The target was the flagellar export chaperone FliS from Rickettsiales.

Target sequence: MNPLEKYKSTTAYTSSTQNQLIFIFDEILKLLYSAKKAMNEKNQESKFRILSRIIEVLYTLKMGVNQDFNQSSNQTIDIFYGATIYKLENINIKGEDPEELKPIIDAISEIRQALIKEVA

Starting nanobody, numbered sequentially along the chain: QVQLQESGGGLVQAGGSLRLSCAASGNSSSIYLSGWYRQAPGKERELVAGISSRGYTAYADSVKGRFTISRDNAKNTVYLQMNSLKPEDTAVYYCAVYTDFWTIDDDPSIYWGQGTQVTVSS

Backbone model:
Amino acid sequence: MNPLEKYKSTTAYTSSTQNQLIFIFDEILKLLYSAKKAMNEKNQESKFRILSRIIEVLYTLKMGVNQDFNQSSNQTIDIFYGATIYKLENINIKGEDPEELKPIIDAISEIRQALIKEVA
Amino acid sequence: QVQLQESGGGLVQAGGSLRLSCAASGNSSSIYLSGWYRQAPGKERELVAGISSRGYTAYADSVKGRFTISRDNAKNTVYLQMNSLKPEDTAVYYCAVYTDFWTIDDDPSIYWGQGTQVTVSS
């Protein structure tokens, strides 16, 4: 079972959940760099396909946050997922500049690093 | 495990219209992206139009303003309305769907229709 499926089945944050998020964020980052490459090459098919997949993954992560409202950090990450989805949807529809992905890449990289420190 | 049934191709005069349909059956609830591709003789297969489960669309530059992709969720069917057809649109048109976005460390599963011929006479 891949990490996203394991994450969907978990309703509470644990060290195992955090390790699954770290792996999912790594894979999202790989997809974001591939989307940036597709935009550099003006490959609309690859851009649309890759960004649409990332958006669905982020919706799934956001759904998982809503299952555990008792943690205050869940509101912050929920807002982040919503804002990131909104930005990616706009880039998917009308974005032409691959540098529009950089703030998103940087933000996800920052959260990933914070998760690594919490597991340590 | 997804089966696709295409219909609506045929022979049409330049300037005419056709509507392609692609009905999905089987384990179709996991489809997150659908598209129409085409392949003319001696050419590589190219994306014509795509539509996500969230309704976002993308079009090849050569068909923008003439073709419209749409989806009927109740029928699990994707449509391509093709207007102002040109001889250059002559090709085999294939429906494709993508599933399993949750297998993030692998390529997504893609399913193809059998293809339907569209021929535009001048």
């Amino acid at each position: 079972m891949n990490p996203l499926e394991k994450y969907k089945s978990t309703t509470a944050y644990t060290s195992s959940t955090q390790n699954q998020l770290i792996f999912i964020f790594d894979e999202i980052l790989k997809l974001l760099y591939s989307a940036k490459k597709a935009m550099n090459e003006k490959n609309q098919e690859s851009k649309f396909r890759i960004l649409s997949r990332i958006i669905e993954v982020l919706y799934t992560l956001k759904m998982g946050v809503n299952q555990d409202f008792n943690q205050s950090s869940n509101q912050t990450i929920d807002i982040f997922y919503g804002a990131t989805i909104y930005k990616l949807e706009n880039i998917n529809i009308k974005g032409e500049d691959p540098e529009e992905l950089k703030p998103i890449i940087d933000a996800i990289s920052e959260i990933r690093q914070a998760l690594i420190k919490e597991v340590a | 495990q997804v089966q696709l049934q295409e219909s609506g191709g045929g022979l049409v005069q330049a300037g005419g219209s056709l509507r392609l349909s692609c009905a999905a059956s089987g384990n179709s609830s996991s489809i997150y992206l659908s598209g129409w591709y085409r392949q003319a003789p001696g050419k590589e297969r190219e994306l014509v139009a795509g539509i996500s489960s969230r309704g976002y669309t993308a079009y090849a530059d050569s068909v923008k303003g003439r073709f419209t992709i749409s989806r009927d969720n109740a029928k699990n069917t994707v449509y391509l309305q093709m207007n102002s057809l040109k001889p250059e649109d002559t090709a085999v048109y294939y429906c494709a769907v993508y599933t399993d976005f949750w297998t993030i460390d692998d390529d997504p599963s893609i399913y193809w229709g059998q293809g339907t011929q569209v021929t535009v006479s001048s």

All structures were computed, and every binding outcome was a prediction drawn from them rather than a measurement.

## Mutant 1: positions 52, 58 and 101

With phenylalanine in place of the binder's Ser52, asparagine in place of Ala58 and glutamine in place of Phe101, the predicted binding verdict was strongly unfavorable. Ala58 had rested against the target's Phe48, which binder Ser52 only grazed. Phe101 had lain on target Leu4, Glu56 and Val57, its backbone hydrogen-bonded to Arg53. The mutant had no reliable pose, and no single substitution could be blamed.

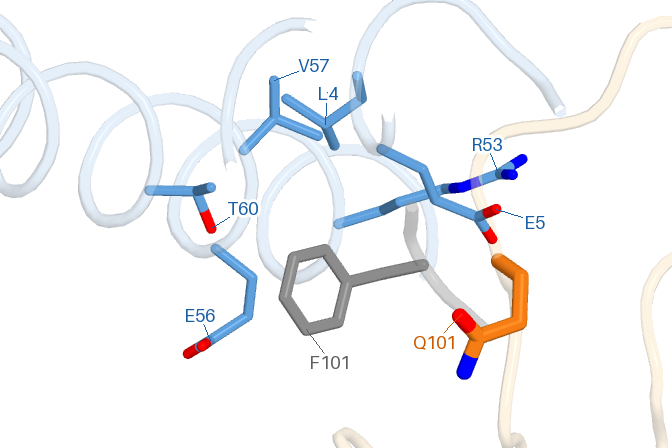
Glutamine (orange) in place of Phe101 (gray), overlaid on the parent's pose, with target residues (blue) including Leu4, Arg53, Glu56 and Val57. Each close-up shows one of several predicted models, with close polar atoms joined by dashes; the text counts only contacts that most of the models share.

## Mutant 2: position 32

Valine in place of the binder's Tyr32 probably made a much worse binder. This CDR1 tyrosine had packed against the target's Arg53 and Glu56, and without it no convincing complex emerged. A short, branched side chain presumably could not cover those long charged residues as the ring had.

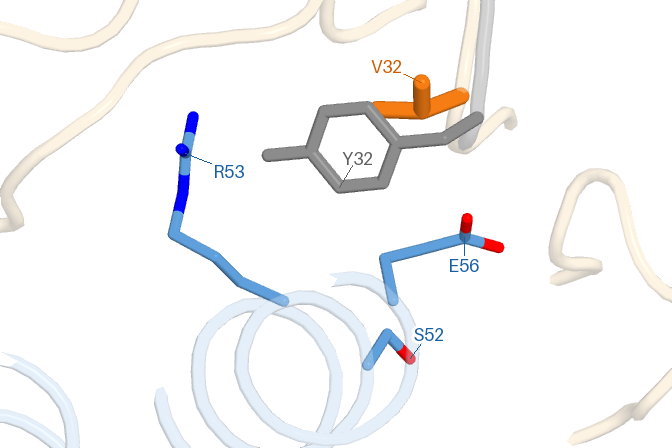
Valine in place of Tyr32, with target Ser52, Arg53 and Glu56.

## Mutant 3: positions 33, 54, 57 and 108

Valine in place of the binder's Leu33, aspartate in place of Arg54, serine in place of Thr57 and lysine in place of Pro108 amounted to a probable severe impairment. Leu33 had packed on target Phe48, Arg49 and Ser52, Thr57 had brushed Phe48, and Pro108 had leaned on Arg53. Arg54 had formed a salt bridge with target Glu56. No dependable pose remained. Placing acid near acid, or lysine near arginine, may have contributed.

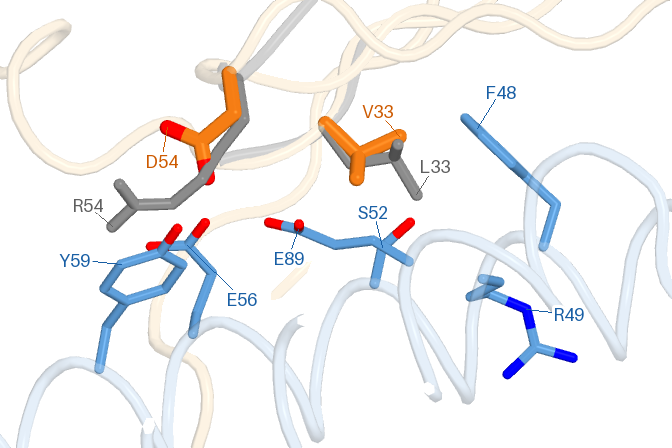
Aspartate in place of Arg54 and valine in place of Leu33, overlaid on the parent's pose, with target Phe48, Arg49, Glu56 and Tyr59.

## Mutant 4: position 58

The mutant with isoleucine in place of the binder's Ala58 outperformed the parent sequence in predicted binding. Both side chains met the target's Phe48 from CDR2, but the larger one probably covered more of the ring. Binder Tyr32 also gained contact with target Ser52. This mutant became the parent sequence.

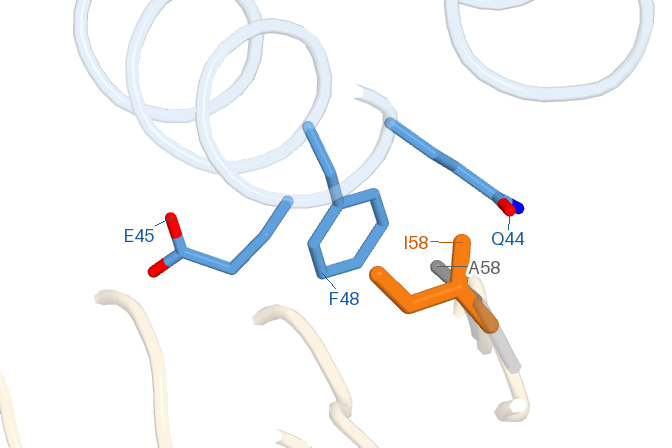
Isoleucine in place of Ala58, with target Gln44, Glu45 and Phe48.

## Mutant 5: position 54

With methionine in place of the binder's Arg54, the complex was expected to form far less readily. The arginine had paired with target Glu56 and lain against Tyr59, whereas the mutant could not be placed with confidence. Methionine is long and flexible but uncharged. Together with the earlier aspartate mutant, this suggested that the site needed a positive charge.

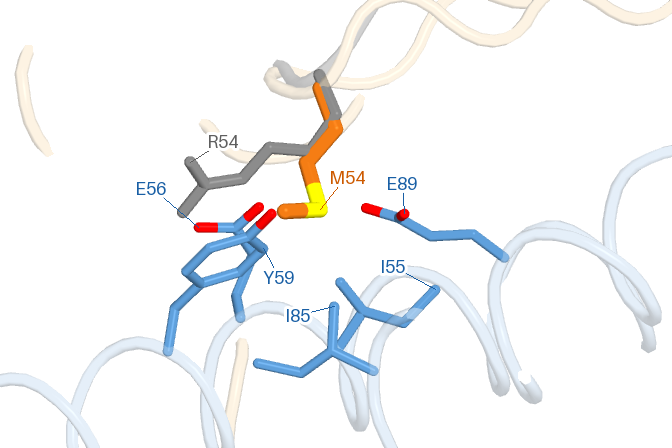
Methionine in place of Arg54, overlaid on the parent's pose, with target Glu56, Tyr59 and Glu89.

## Mutant 6: position 101

Isoleucine in place of the binder's Phe101 likely made a looser binder than the parent sequence. It kept the packing on target Glu56 and Val57 and the backbone hydrogen bond to Arg53, and also touched Leu4. Further along CDR3, however, Asp106 and Pro108 lost their hold on target Arg53. The ring may have helped position the rest of the loop.

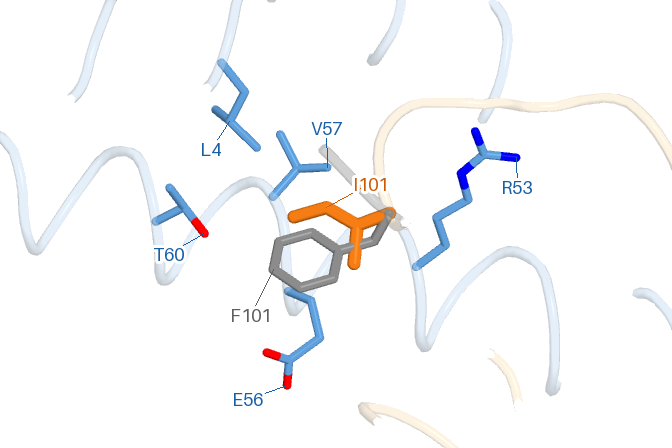
Isoleucine in place of Phe101, with target Leu4, Arg53, Glu56 and Val57.

## Mutant 7: position 52

For asparagine in place of the binder's Ser52, the computed verdict on binding was favorable. The serine had hardly reached the target's Phe48 and Ser52. Asparagine packed on both and hydrogen-bonded to the target serine, while binder Arg54 gained contact with target Ile55. The longer, neutral amide seemed to bridge a gap. The substitution was carried forward.

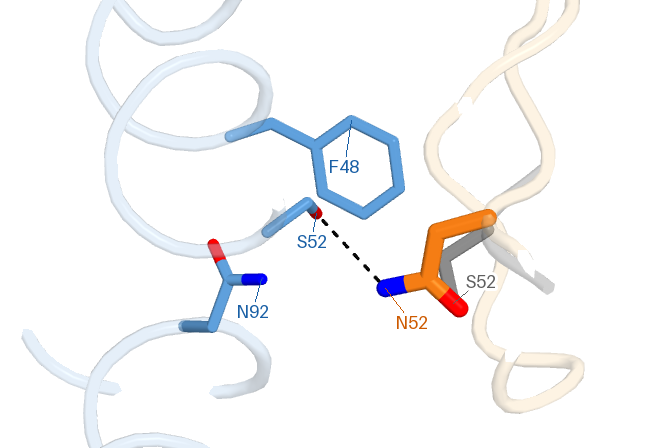
Asparagine in place of the binder's Ser52, with target Phe48, Ser52 and Asn92.

## Mutant 8: positions 52, 100 and 101

Threonine in place of the binder's Asn52, glycine in place of Asp100 and tyrosine in place of Phe101 probably gave a far poorer binder. Asn52 had hydrogen-bonded to target Ser52, Asp100 had skimmed Arg53, and Phe101 had packed on Leu4, Arg53, Glu56 and Val57. No trustworthy pose was found. Losing the amide, loosening CDR3 with glycine and adding a hydroxyl to the ring were all possible causes.

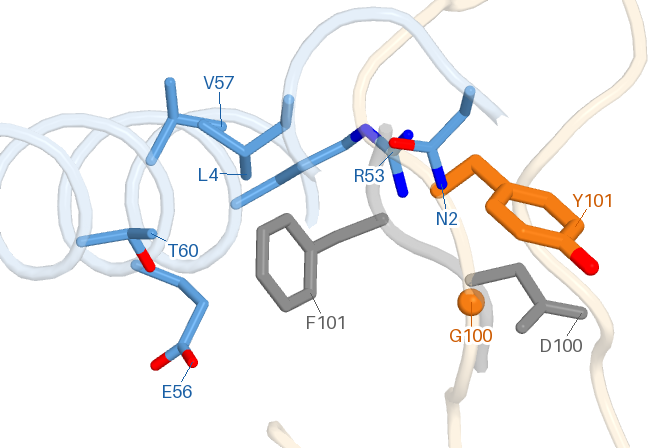
Tyrosine in place of Phe101 and glycine in place of Asp100, with target Leu4, Arg53, Glu56 and Val57.

## Mutant 9: positions 32, 59, 102 and 107

Histidine in place of the binder's Tyr32, phenylalanine in place of both Tyr59 and Trp102, and histidine in place of Asp107 together caused a probable large impairment. Trp102 had packed on target Pro3, Leu4, Ile24 and Val57, but phenylalanine only grazed Arg53. His32 kept target Arg53 and Glu56 but lost Ser52, and the faint contacts at binder positions 59 and 107 disappeared. Binder Arg54 also left target Tyr59, so the losses were widespread.

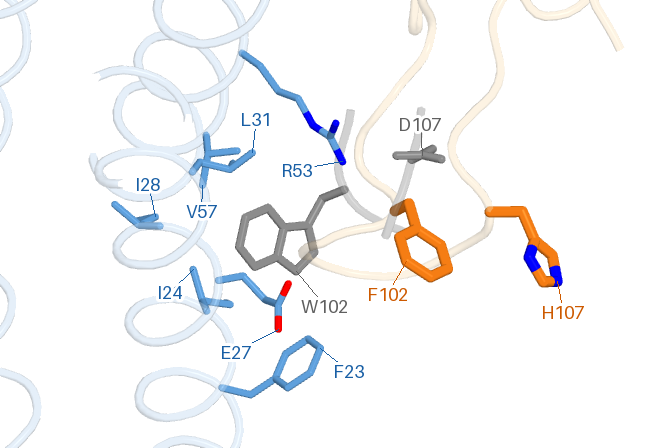
Phenylalanine in place of Trp102 and histidine in place of Asp107, with target Ile24, Glu27, Arg53 and Val57.

## Mutant 10: positions 56, 103 and 110

The mutant with serine in place of the binder's Tyr56, leucine in place of Thr103 and arginine in place of Ile110 was predicted to outperform the parent sequence. Ser56 still touched target Ile93 but gave up the tyrosine's hydrogen bond to Glu89. The backbone of Leu103 hydrogen-bonded to target Arg53, which threonine had only brushed, and Arg110 came just within reach of Glu45. This trade did not clearly explain the gain. All three substitutions were kept.

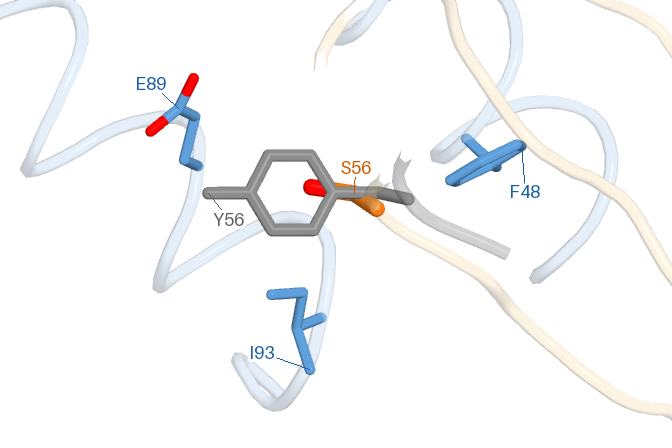
Serine in place of Tyr56, with target Phe48, Glu89 and Ile93.

## Mutant 11: positions 28, 52, 101 and 102

With threonine in place of both the binder's Ser28 and Asn52, serine in place of Phe101 and leucine in place of Trp102, the complex was expected to form much less readily. Position 28 stayed off the interface. Thr52 lost the hydrogen bond to target Ser52, and Ser101 lost the packing on target Glu56 and Val57. Leu102 extended from target Leu4 to Ile24, Glu27 and Val57, which apparently did not compensate.

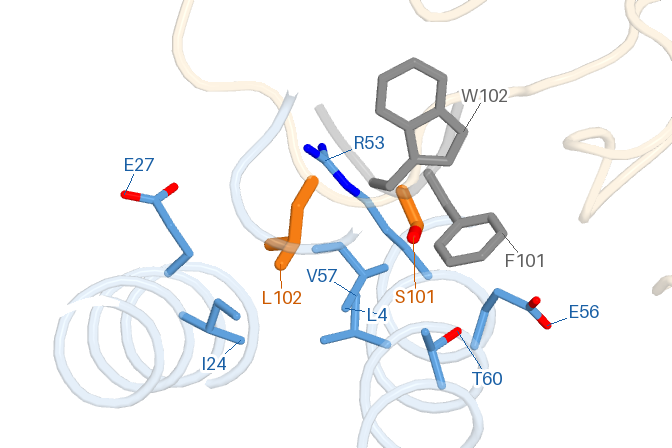
Leucine in place of Trp102 and serine in place of Phe101, with target Leu4, Ile24, Glu56 and Val57.

## Mutant 12: positions 98, 100, 102 and 106

Aspartate in place of the binder's Tyr98, with leucine in place of each of Asp100, Trp102 and Asp106, likely made a tighter binder. The pose shifted. Asp98 formed a salt bridge with target Arg49, where tyrosine had merely packed. Leu100 lay on target Glu56, its backbone hydrogen-bonded to Lys6, and Leu106 traded a backbone bond to Arg53 for packing on Glu27. Removing aspartates near these glutamates may have avoided repulsion.

Leu102 sat loosely by target Ser9, Thr10 and Tyr13, and binder Phe101 let go of target Arg53, Glu56 and Val57. Binder Ser29 and Leu103 gained target Met1 and Thr10, respectively. The four substitutions were carried forward, their individual shares unknown.

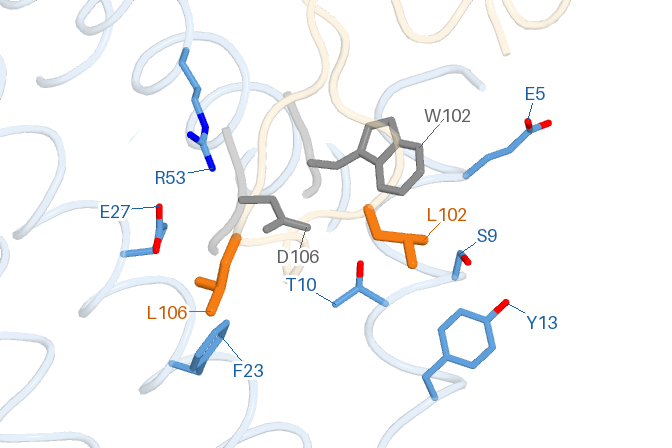
Leucine in place of Asp106 and Trp102, with target Thr10, Tyr13, Glu27 and Arg53.

## Mutant 13: position 58

For leucine in place of the binder's Ile58, the predicted binding verdict was neutral. Both isomers packed on target Gln44 and Phe48, suggesting that nonpolar bulk mattered more than branching. The parent sequence kept isoleucine.

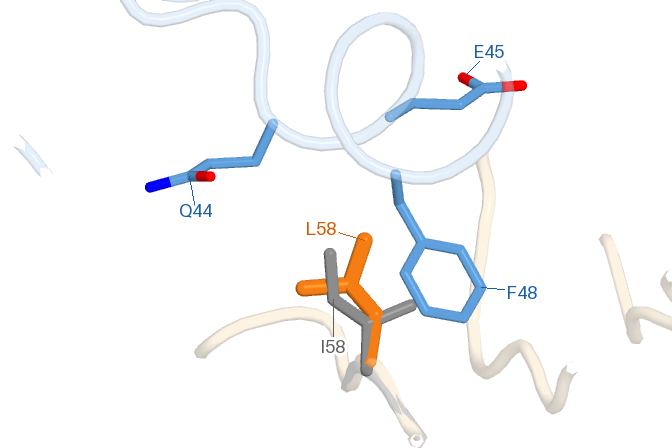
Leucine in place of Ile58, with target Gln44, Glu45 and Phe48.

## Mutant 14: positions 50, 52 and 102

Aspartate in place of both the binder's Gly50 and Asn52, with phenylalanine in place of Leu102, probably made a much worse binder. Gly50 had just touched target Phe48, Asn52 had engaged Phe48 and Ser52, and Leu102 had made only glancing contacts. The mutant had no credible pose. Burying charges beside the target's aromatic ring was a plausible cause, though it was not tested alone.

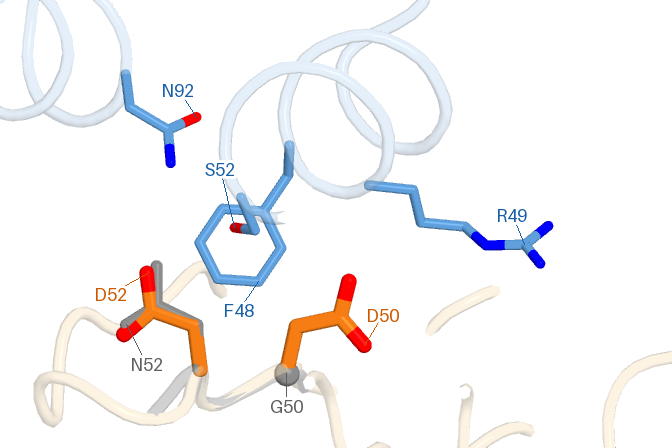
Aspartate in place of Asn52 and Gly50, overlaid on the parent's pose, with target Phe48, Arg49 and Ser52.

## Mutant 15: position 102

Histidine in place of the binder's Leu102 was a probable wash for binding. Leucine had only skimmed target Ser9, Thr10 and Tyr13, and histidine made no lasting contact. In the shifted pose this position seemed to contribute little. The parent sequence was retained.

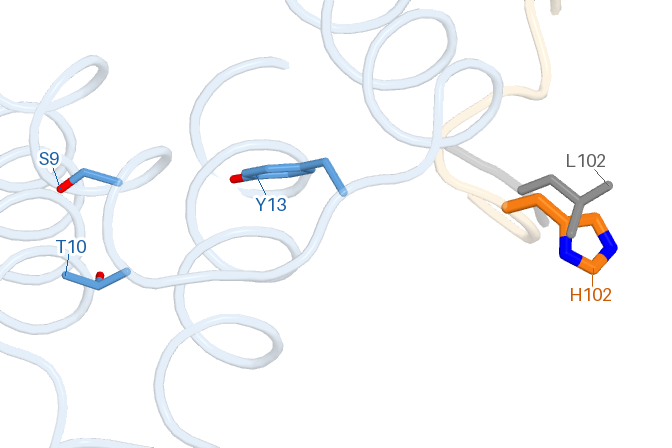
Histidine in place of Leu102, with target Ser9, Thr10 and Tyr13.

## Mutant 16: positions 33, 51 and 104

The mutant with phenylalanine in place of the binder's Leu33, leucine in place of Ile51 and valine in place of Ile104 matched the parent sequence in predicted binding. Phe33 still packed on target Phe48 and Arg49, and Leu51 remained marginal. The shorter Val104 kept target Gln20 but lost Phe23, while binder Ser56 gained target Phe48. Small changes may have canceled out, and none was kept.

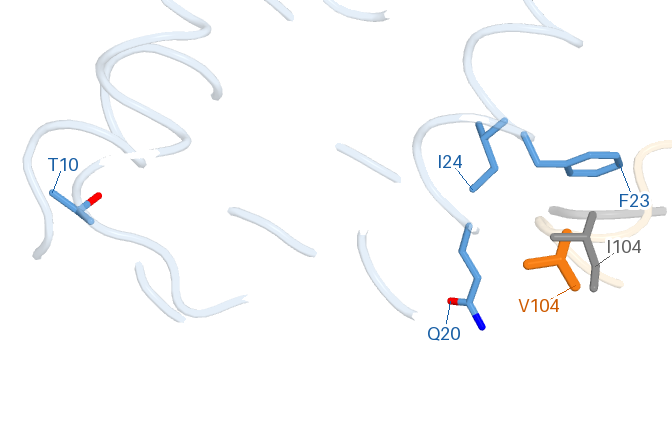
Valine in place of Ile104, with target Gln20, Phe23 and Ile24.

## Overall best design

Mutant 12, which carried the substitutions of mutants 4, 7 and 10, was the best design. It was predicted to bind far better than the starting nanobody, with a confidently modelled interface.

Final sequence: QVQLQESGGGLVQAGGSLRLSCAASGNSSSIYLSGWYRQAPGKERELVAGINSRGSTIYADSVKGRFTISRDNAKNTVYLQMNSLKPEDTAVYYCAVDTLFLLIDLDPSRYWGQGTQVTVSS

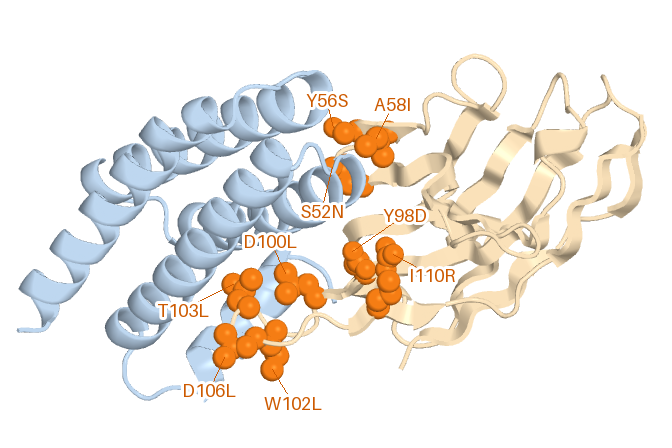
The final complex, with the target pale blue, the binder pale orange and side chains that differ from the start as orange spheres.

## What the predictions favored

The interface centered on the target's helical stretch from Gln44 to Thr60. Around target Phe48, the predictions favored isoleucine or leucine at binder position 58, a large hydrophobe at 33, and asparagine at 52 to reach target Ser52. Binder Tyr32 covered target Arg53 and Glu56, and framework Tyr37 hydrogen-bonded to target Glu45.

They also favored complementary charges: arginine at binder position 54, which paired with target Glu56 at first and Glu89 in the end, and, as part of a group, aspartate at 98 facing target Arg49. The favored CDR3 was largely aliphatic, with Leu103 on target Thr10, Ile24, Val57 and Thr60, Ile104 on Gln20 and Phe23, and Leu100 and Leu106 against Glu56 and Glu27.

The clearest things to avoid were a small side chain at binder position 32 and loss of the charge at 54. Replacing binder Phe101 fared poorly before the pose shifted. Acids near target Phe48 and other replacements for binder Asn52 were also suspect, although they appeared only in combinations.